# Substitutions in a nanobody designed against a PadR regulator

Target, a PadR N-terminal domain-containing transcription regulator from Bacillota: MSITADIIRGHTETIILANLMEHDSYGYQINKDILRKTDNRYELKEATLYTAFRRLEQAGYITAYWGDEKVGARRRYYSITQEGRKACERGLREWKEAKAMIDRLLEPAQ

Starting nanobody (VHH): EVQLVESGGGVVQPGRSLRLSCAASGFDIRFYRMHWVRQAPGKGLEWIGNIFLLDNTNYNPSLKSLVTISRDDSTNTLYLQMNSLRAEDTAIYYCARLRSHPSGGSYWGKGTLVTVSS

Computed backbone of the complex, before any changes:
């Protein structure tokens, strides 16, 4: 398993919240967006995704509703809450700080 | 209710600077992507830029060197700083919180008119 995959997996909840900041979405669409943003190199396993949805719902960061699909089965959409938006901002801030520290530690000796 | 109220427009001479304000109520602008958009007389809407989490900004490449978007979280106010104004910057300037939910709506202010003329 690559270090990139480990790092991404450790931020699963923040990645989901970030995806929901712009519009509501559902599991398949979130994974499509992840694939697109990573040039088809990363996607979440279904079990990982649903575990994260459950945790985010229990924390009050997202809510769910059934979509208005005209064809096929109705999809379970997720909407980010105000607390979810705050949690997303915290997660992005923590990553920014961690990245800055890692970058300095990995910089060749000056 | 969500409300956006722009202010700070008026008549300014070419080459001057102007700061527009957008007072937001009914939500915390810190946690939404907020946009500035303008419409020159007889023209369509032109996107200026936005600001999002951690003060990350994105700008229309054609305006990037002339504008700065910022916000004050304590007053829930969005700002647009415009420098080196030109006659072609004459427009109605809007702030907006665009749709984030399939059943939700976009929210726009009424706009503030900026006229650049000698």
């Amino acid at each position: 398993m690559s270090i990139t995959a480990d790092i991404i997996r450790g931020h699963t909840e923040t990645i989901i919240l970030a995806n929901l900041m712009e519009h509501d979405s559902y599991g398949y669409q979130i994974n499509k967006d992840i694939l697109r943003k990573t040039d088809n190199r990363y996607e979440l396993k279904e079990a990982t995704l649903y575990t994260a949805f459950r945790r985010l719902e229990q924390a009050g960061y997202i809510t769910a509703y059934w979509g208005d699909e005209k064809v096929g089965a109705r999809r379970r959409y997720y909407s980010i809450t105000q607390e979810g938006r705050k949690a997303c901002e915290r997660g992005l801030r923590e990553w920014k700080e961690a990245k800055a520290m890692i970058d300095r530690l990995l910089e060749p000796a000056q | 209710e969500v409300q956006l109220v722009e202010s700070g427009g008026g008549v300014v001479q070419p080459g001057r600077s102007l700061r527009l304000s957008c007072a937001a109520s009914g939500f915390d602008i810190r946690f939404y992507r907020m946009h500035w958009v303008r419409q020159a007389p007889g023209k369509g809407l032109e996107w200026i830029g936005n600001i999002f989490l951690l003060d990350n900004t994105n700008y229309n490449p054609s305006l990037k060197s002339l504008v700065t978007i910022s916000r004050d979280d304590s007053t829930n106010t969005l700002y647009l700083q415009m420098n080196s104004l030109r006659a072609e910057d004459t427009a109605i300037y809007y702030c907006a919180r665009l749709r984030s939910h399939p059943s939700g709506g976009s929210y726009w202010g009424k706009g503030t008119l900026v006229t650049v003329s000698s």

The site spanned a helical face and a neighbouring acidic loop. The binder's CDR1 met target Arg85, Lys86, Glu89 and Glu22, its CDR2 covered a patch around target Met21 and Leu92, and its CDR3 reached target Asp24 in the loop.

All structures and effects on binding described here came from computation, and none from experiment. Each variant was made from the best design so far, called the reference, and compared with it. Numbering is sequential along each chain and follows no antibody scheme.

## 1. Positions 52, 53 and 54

Three substitutions altered CDR2: phenylalanine 52 to asparagine, leucine 53 to alanine and leucine 54 to valine. The original residues together covered target Met21, Glu89, Leu92 and Arg93. Computed binding fell sharply, and the starting design remained the reference. The variant had no reliable pose, probably because smaller or more polar side chains could not bury the nonpolar patch.

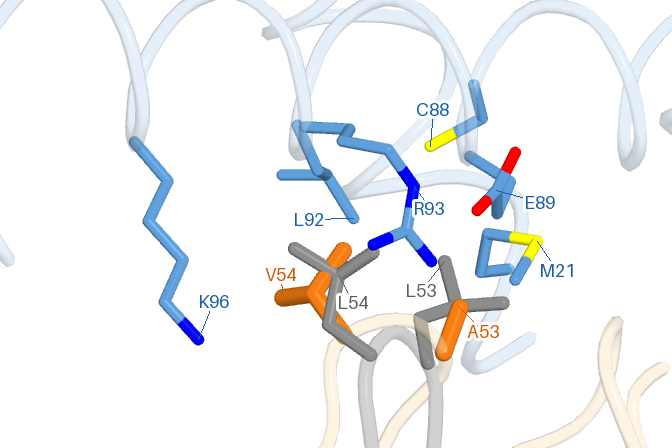
Leucine 53 to alanine and leucine 54 to valine, with old side chains in gray, new ones in orange and target residues, including Met21, Glu89 and Leu92, in blue. These views use one predicted model apiece and draw its polar contacts as dashes; the text goes by what most predictions agree on, which may be fewer bonds.

## 2. Positions 31 and 100

This variant changed phenylalanine 31 to serine in CDR1 and serine 100 to arginine in CDR3. Phe31 had lain against target Arg85, Lys86 and Glu89, while Ser100 only grazed target residues 21 to 23. The pair ranked far worse and was dropped. No dependable complex emerged. Losing the ring that covered those long side chains may have contributed, although neither substitution was tested alone.

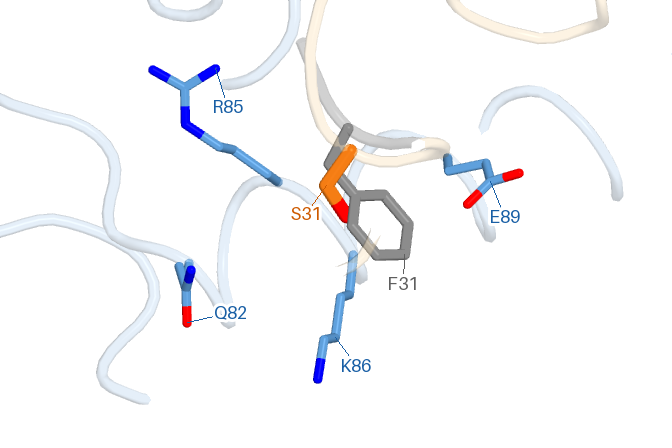
Phenylalanine 31 to serine, beside target Arg85, Lys86 and Glu89.

## 3. Position 52

The sole substitution was phenylalanine 52 to aspartate, where the CDR2 ring had rested on target Met21. The variant was predicted to bind worse and was not kept. Its placement was uncertain, but a short, charged side chain is likely a poor partner for methionine, especially near target Glu22.

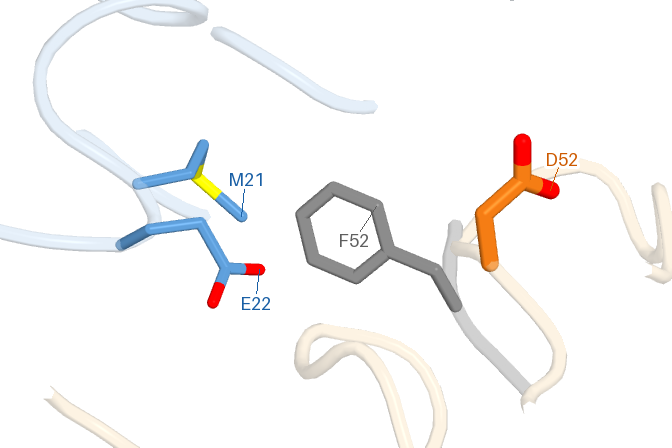
Phenylalanine 52 to aspartate, beside target Met21 and Glu22.

## 4. Position 99

In CDR3, arginine 99 to tyrosine replaced a residue that had only brushed target Glu22. Computed binding went up, and the variant became the reference.

Tyr99 packed against target Met21, Glu22 and His23, and hydrogen-bonded to the Asp24 side chain and the backbones of Leu20 and Asp24. Binder Ser100 also gained a backbone-to-backbone hydrogen bond with target Glu22. A rigid ring tipped with a hydroxyl apparently suited this loop better than a flexible positive charge, despite the loop's acidity.

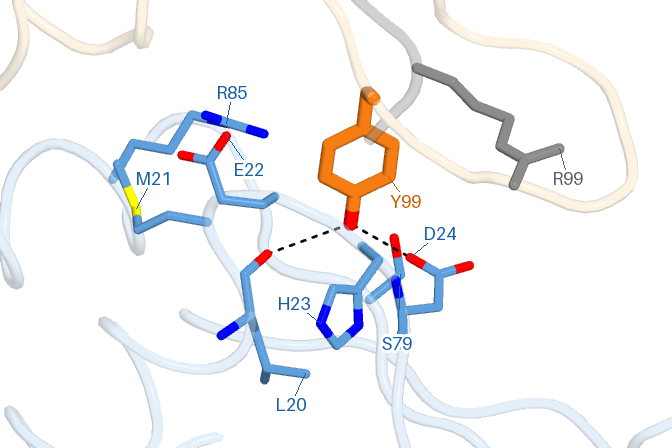
Arginine 99 to tyrosine, beside target Leu20 through Asp24.

## 5. Positions 28 and 99

Aspartate 28 to serine in CDR1 accompanied tyrosine 99 to lysine. Asp28 had made marginal contact with target Gln82, whereas Tyr99 gripped the acidic loop. The variant ranked worse, so the reference stood. Neither new residue held a steady contact, and binder Ser100 lost its backbone bond. A new salt bridge from binder Arg30 to target Glu89 apparently could not make up for the missing tyrosine.

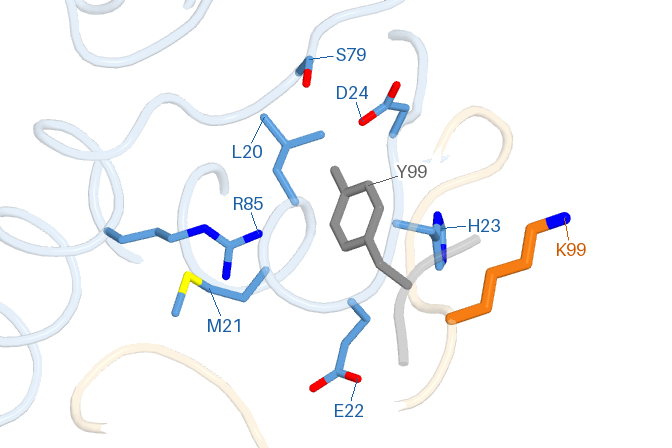
Tyrosine 99 to lysine, beside target Leu20 through Asp24.

## 6. Positions 100 and 101

CDR3 received serine 100 to glycine and histidine 101 to tyrosine. Ser100 had bonded to the backbone of target Glu22, and His101 had packed against and hydrogen-bonded to target Asp24. Computed binding was essentially unchanged, and neither substitution was retained. Gly100 kept the backbone bond, which needs no side chain. Tyr101 made only glancing contacts, a loss perhaps offset by a new bond from binder Tyr99 to the backbone of target His23.

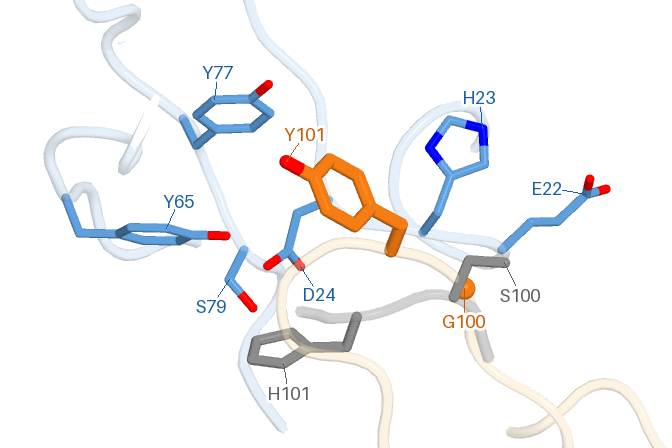
Serine 100 to glycine and histidine 101 to tyrosine, near target Glu22, His23 and Asp24.

## 7. Positions 53, 54 and 99

The substitutions were leucine 53 to histidine, leucine 54 to tyrosine and tyrosine 99 to phenylalanine. The leucines had covered the helical face around target Leu92, and Tyr99 had bonded to target Leu20 and Asp24. Predicted to bind far worse, the variant was discarded. It could not be placed reliably. Bulkier, more polar CDR2 residues and the missing hydroxyl at position 99 were both plausible causes.

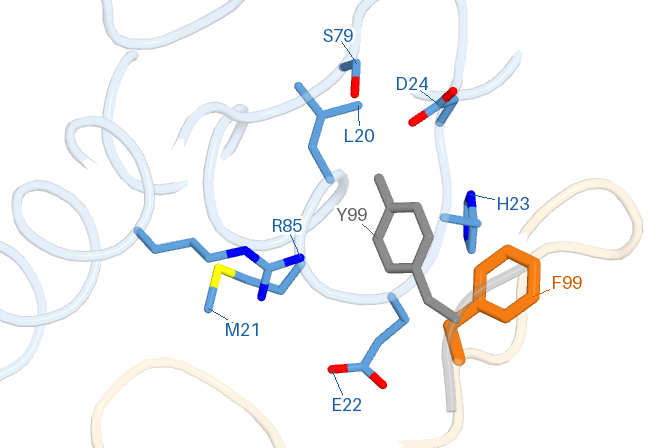
Tyrosine 99 to phenylalanine, with the variant laid onto the reference pose beside target Leu20 through Asp24.

## 8. Positions 54 and 99

Here leucine 54 to glutamate joined tyrosine 99 to phenylalanine. Leu54 had touched target Glu89, Leu92 and Arg93, and Tyr99 the acidic loop. Computed binding dropped steeply, leaving the reference in place. No convincing pose was found. Glutamate may have been repelled by target Glu89, and phenylalanine cannot make tyrosine's side-chain hydrogen bonds, but the two effects could not be separated.

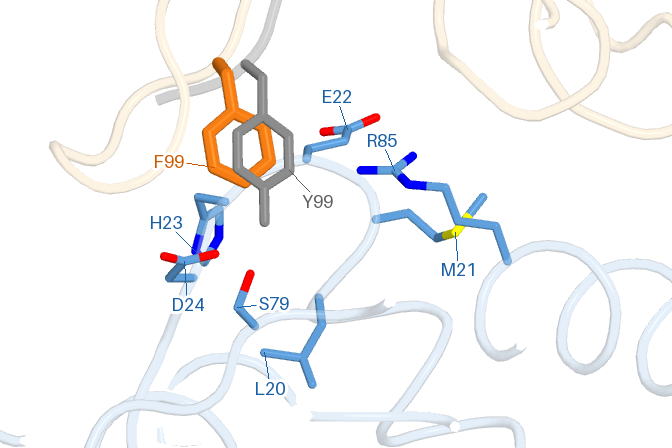
Tyrosine 99 to phenylalanine, near target Leu20 through Asp24, Ser79 and Arg85.

## 9. Positions 28, 99 and 102

This variant combined aspartate 28 to lysine, tyrosine 99 to arginine and proline 102 to leucine. Tyr99 had held the acidic loop, while Asp28 skimmed target Gln82 and Pro102 skimmed target Asp24 and Tyr65. It ranked far worse and was set aside. Leu102 reached target Tyr77, but Lys28 had no steady partner and Arg99 scarcely met the loop. Loss of the tyrosine's network probably contributed.

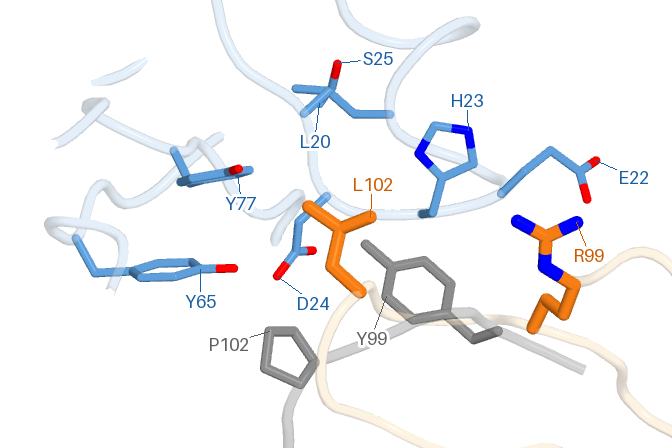
Tyrosine 99 to arginine and proline 102 to leucine, near target Glu22, Asp24, Tyr65 and Tyr77.

## 10. Positions 31, 99 and 100

Phenylalanine 31 to lysine, tyrosine 99 to arginine and serine 100 to glutamine were made together. Phe31 had rested on the helix around target Arg85, and the other two had bonded to the acidic loop. Computed binding went far down, and the reference was kept. The complex was poorly defined, possibly because both parts of the site were disturbed at once.

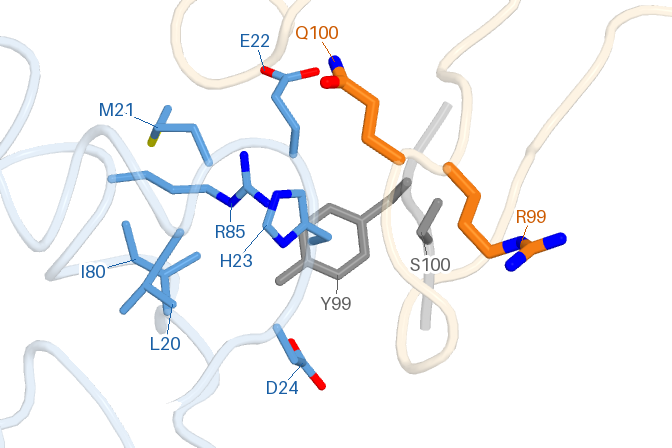
Tyrosine 99 to arginine and serine 100 to glutamine, laid onto the reference pose near target Leu20 through Asp24.

## 11. Position 31

Phenylalanine 31 to tyrosine was tested alone. Phe31 had packed against target Arg85, Lys86 and Glu89, with its backbone hydrogen-bonded to Arg85. The variant ranked about level and was not adopted. Tyr31 reproduced those contacts, suggesting that the ring mattered and the hydroxyl added little. Binder Arg30 gained a salt bridge with target Glu89 but also approached the like-charged target Arg93.

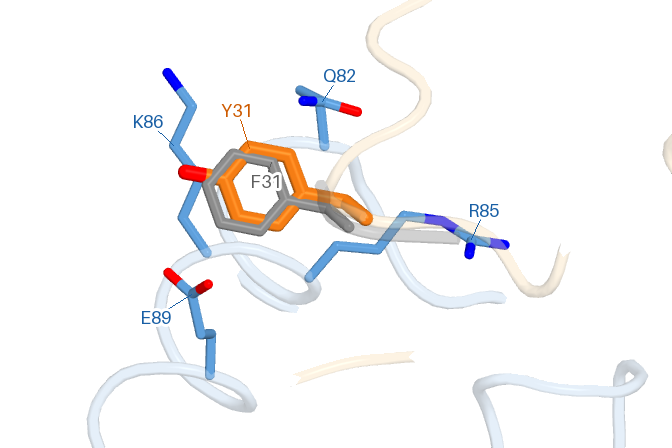
Phenylalanine 31 to tyrosine, near target Gln82, Arg85, Lys86 and Glu89.

## 12. Positions 31, 101 and 102

Phenylalanine 31 to tyrosine was combined with histidine 101 to glycine and proline 102 to arginine. Phe31 had lain on the target helix, His101 had bonded to target Asp24, and Pro102 had grazed target Asp24 and Tyr65. The variant was predicted to bind better and became the reference.

Arg102 packed against target Tyr65 and hydrogen-bonded through its backbone to target Asp24. Gly101 made little contact, and Tyr99 lost its bond to the Asp24 backbone. Since Tyr31 alone had been neutral, the gain probably involved the CDR3 pair. Glycine allows more backbone shapes, and replacing proline supplies a backbone NH that can donate a hydrogen bond.

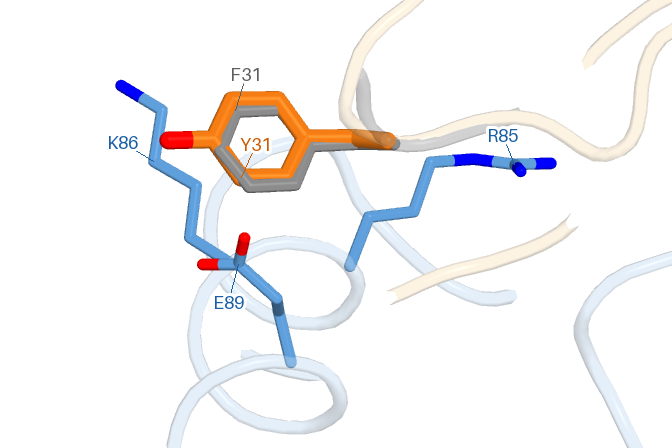
Phenylalanine 31 to tyrosine, beside target Arg85, Lys86 and Glu89.

## 13. Positions 102 and 103

The next substitutions were arginine 102 to glycine and serine 103 to glycine. Arg102 had engaged target Asp24 and Tyr65, and Ser103 had lightly touched target Asp24, Ser79 and Ile80. Computed binding held about steady, and the reference stayed. Gly102 preserved the backbone bond to Asp24, suggesting that the arginine side chain was dispensable. New hydrogen bonds from binder Ser100 and Gly101 may have balanced packing lost here and at binder Arg33, Leu53 and Tyr99.

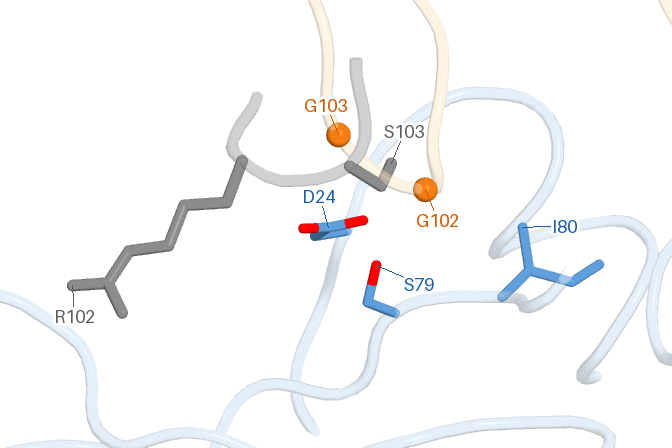
Arginine 102 to glycine and serine 103 to glycine, with the old binder laid onto the new pose near target Asp24, Ser79 and Ile80.

## 14. Positions 32 and 104

Tyrosine 32 to tryptophan in CDR1 was paired with glycine 104 to glutamine in CDR3. Tyr32 had hydrogen-bonded to target Gln82 and leaned on target Arg85, while Gly104 had no steady partner. The variant ranked better and took over as the reference.

Trp32 kept the packing but lost the hydrogen bond. Gln104 bonded to target Ser79, Arg85 and the Ile80 backbone, and binder Tyr99 regained its bond to the target Asp24 backbone. Glutamine's amide, both a donor and an acceptor, plausibly helped by reaching a target strand, although neither substitution was isolated.

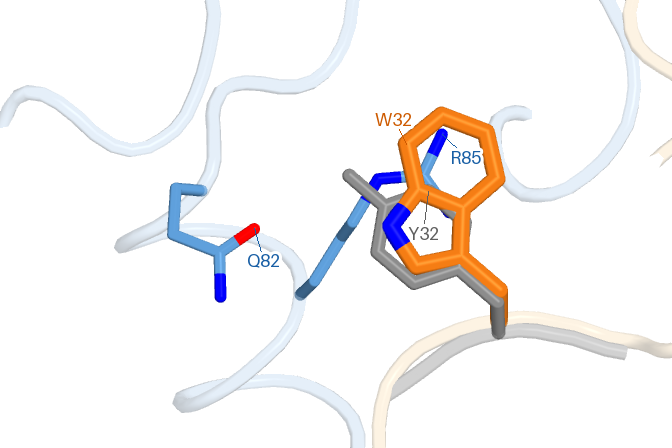
Tyrosine 32 to tryptophan, beside target Gln82 and Arg85.

## 15. Positions 31, 54 and 99

This variant carried tyrosine 31 to arginine, leucine 54 to phenylalanine and tyrosine 99 to asparagine. Tyr31 and Leu54 had flanked target Glu89, and Tyr99 had contacted the acidic loop and target Ile80. A large fall in computed binding ruled it out. Arg31 formed a salt bridge with Glu89, and Phe54 met target Leu92, Arg93 and Lys96. Asn99, however, hardly reached the loop, and binder Ser100 lost its bond to target Glu22, making a weakened loop contact the likeliest explanation.

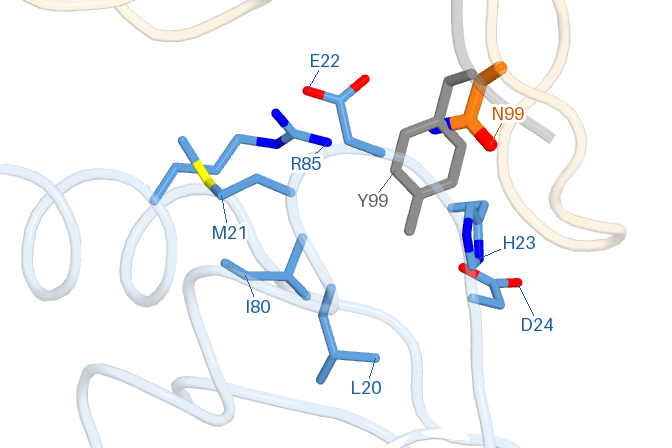
Tyrosine 99 to asparagine, near target Leu20 through Asp24 and Ile80.

## 16. Positions 31, 99 and 102

Three substitutions restored starting residues: tyrosine 31 to phenylalanine, tyrosine 99 to arginine and arginine 102 to proline. Tyr31 had covered the target helix, while Tyr99 and Arg102 had both bonded to target Asp24. Computed binding went down, and the reference was retained. Phe31 kept the helix contacts, but Pro102 had no stable contact, and binder Ser100 and Gln104 each lost a hydrogen bond. Arg99 formed a salt bridge with Asp24 yet lay near the positive target Arg85, so the charge pairing apparently did not repay these losses.

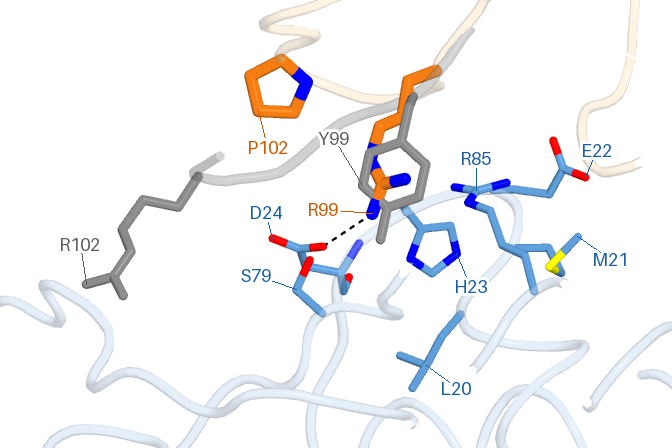
Tyrosine 99 to arginine and arginine 102 to proline, near target Glu22, His23, Asp24 and Arg85.

## The final design and what the predictions favored

The best design overall was variant 14: EVQLVESGGGVVQPGRSLRLSCAASGFDIRYWRMHWVRQAPGKGLEWIGNIFLLDNTNYNPSLKSLVTISRDDSTNTLYLQMNSLRAEDTAIYYCARLYSGRSQGSYWGKGTLVTVSS

It carried Tyr31, Trp32, Tyr99, Gly101, Arg102 and Gln104 in place of the starting residues. It ranked far better than the start, and its interface was predicted with confidence.

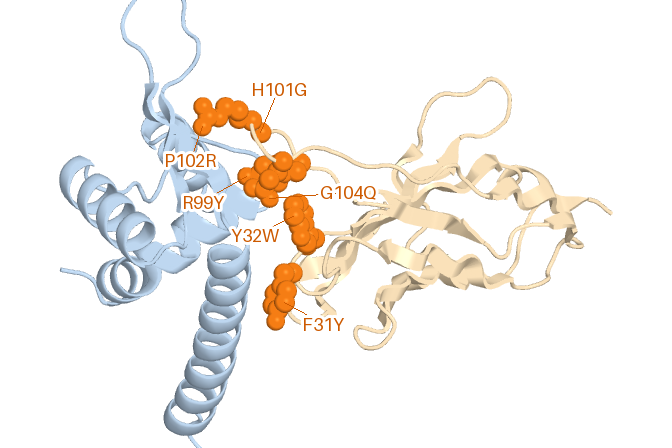
The final complex, with the target in pale blue, the binder in pale orange and side chains that differ from the start as orange spheres.

On the helical face, the predictions favored aromatic and nonpolar side chains. Binder position 31 accepted phenylalanine or tyrosine against target Arg85, Lys86 and Glu89, with another ring at 32 on Arg85. Binder Phe52, Leu53 and Leu54 covered the patch around target Met21 and Leu92. Binder Arg30 and Arg33 added salt bridges to target Glu89 and Glu22, though neither was varied.

At the acidic loop, they favored tyrosine at binder position 99, the only substitution to raise computed binding on its own. Positions 100 and 102 appeared to need available backbone groups more than particular side chains, and glutamine at 104 extended hydrogen bonding to target Ser79 and Ile80.

The predictions disfavored aspartate at 52 and, in combination with other changes, small or polar residues in CDR2, loss of the ring at 31 and a return to proline at 102. Every variant that replaced Tyr99 ranked worse, though each carried other substitutions. Positive charge there appeared to be no substitute for a ring that both packed and hydrogen-bonded.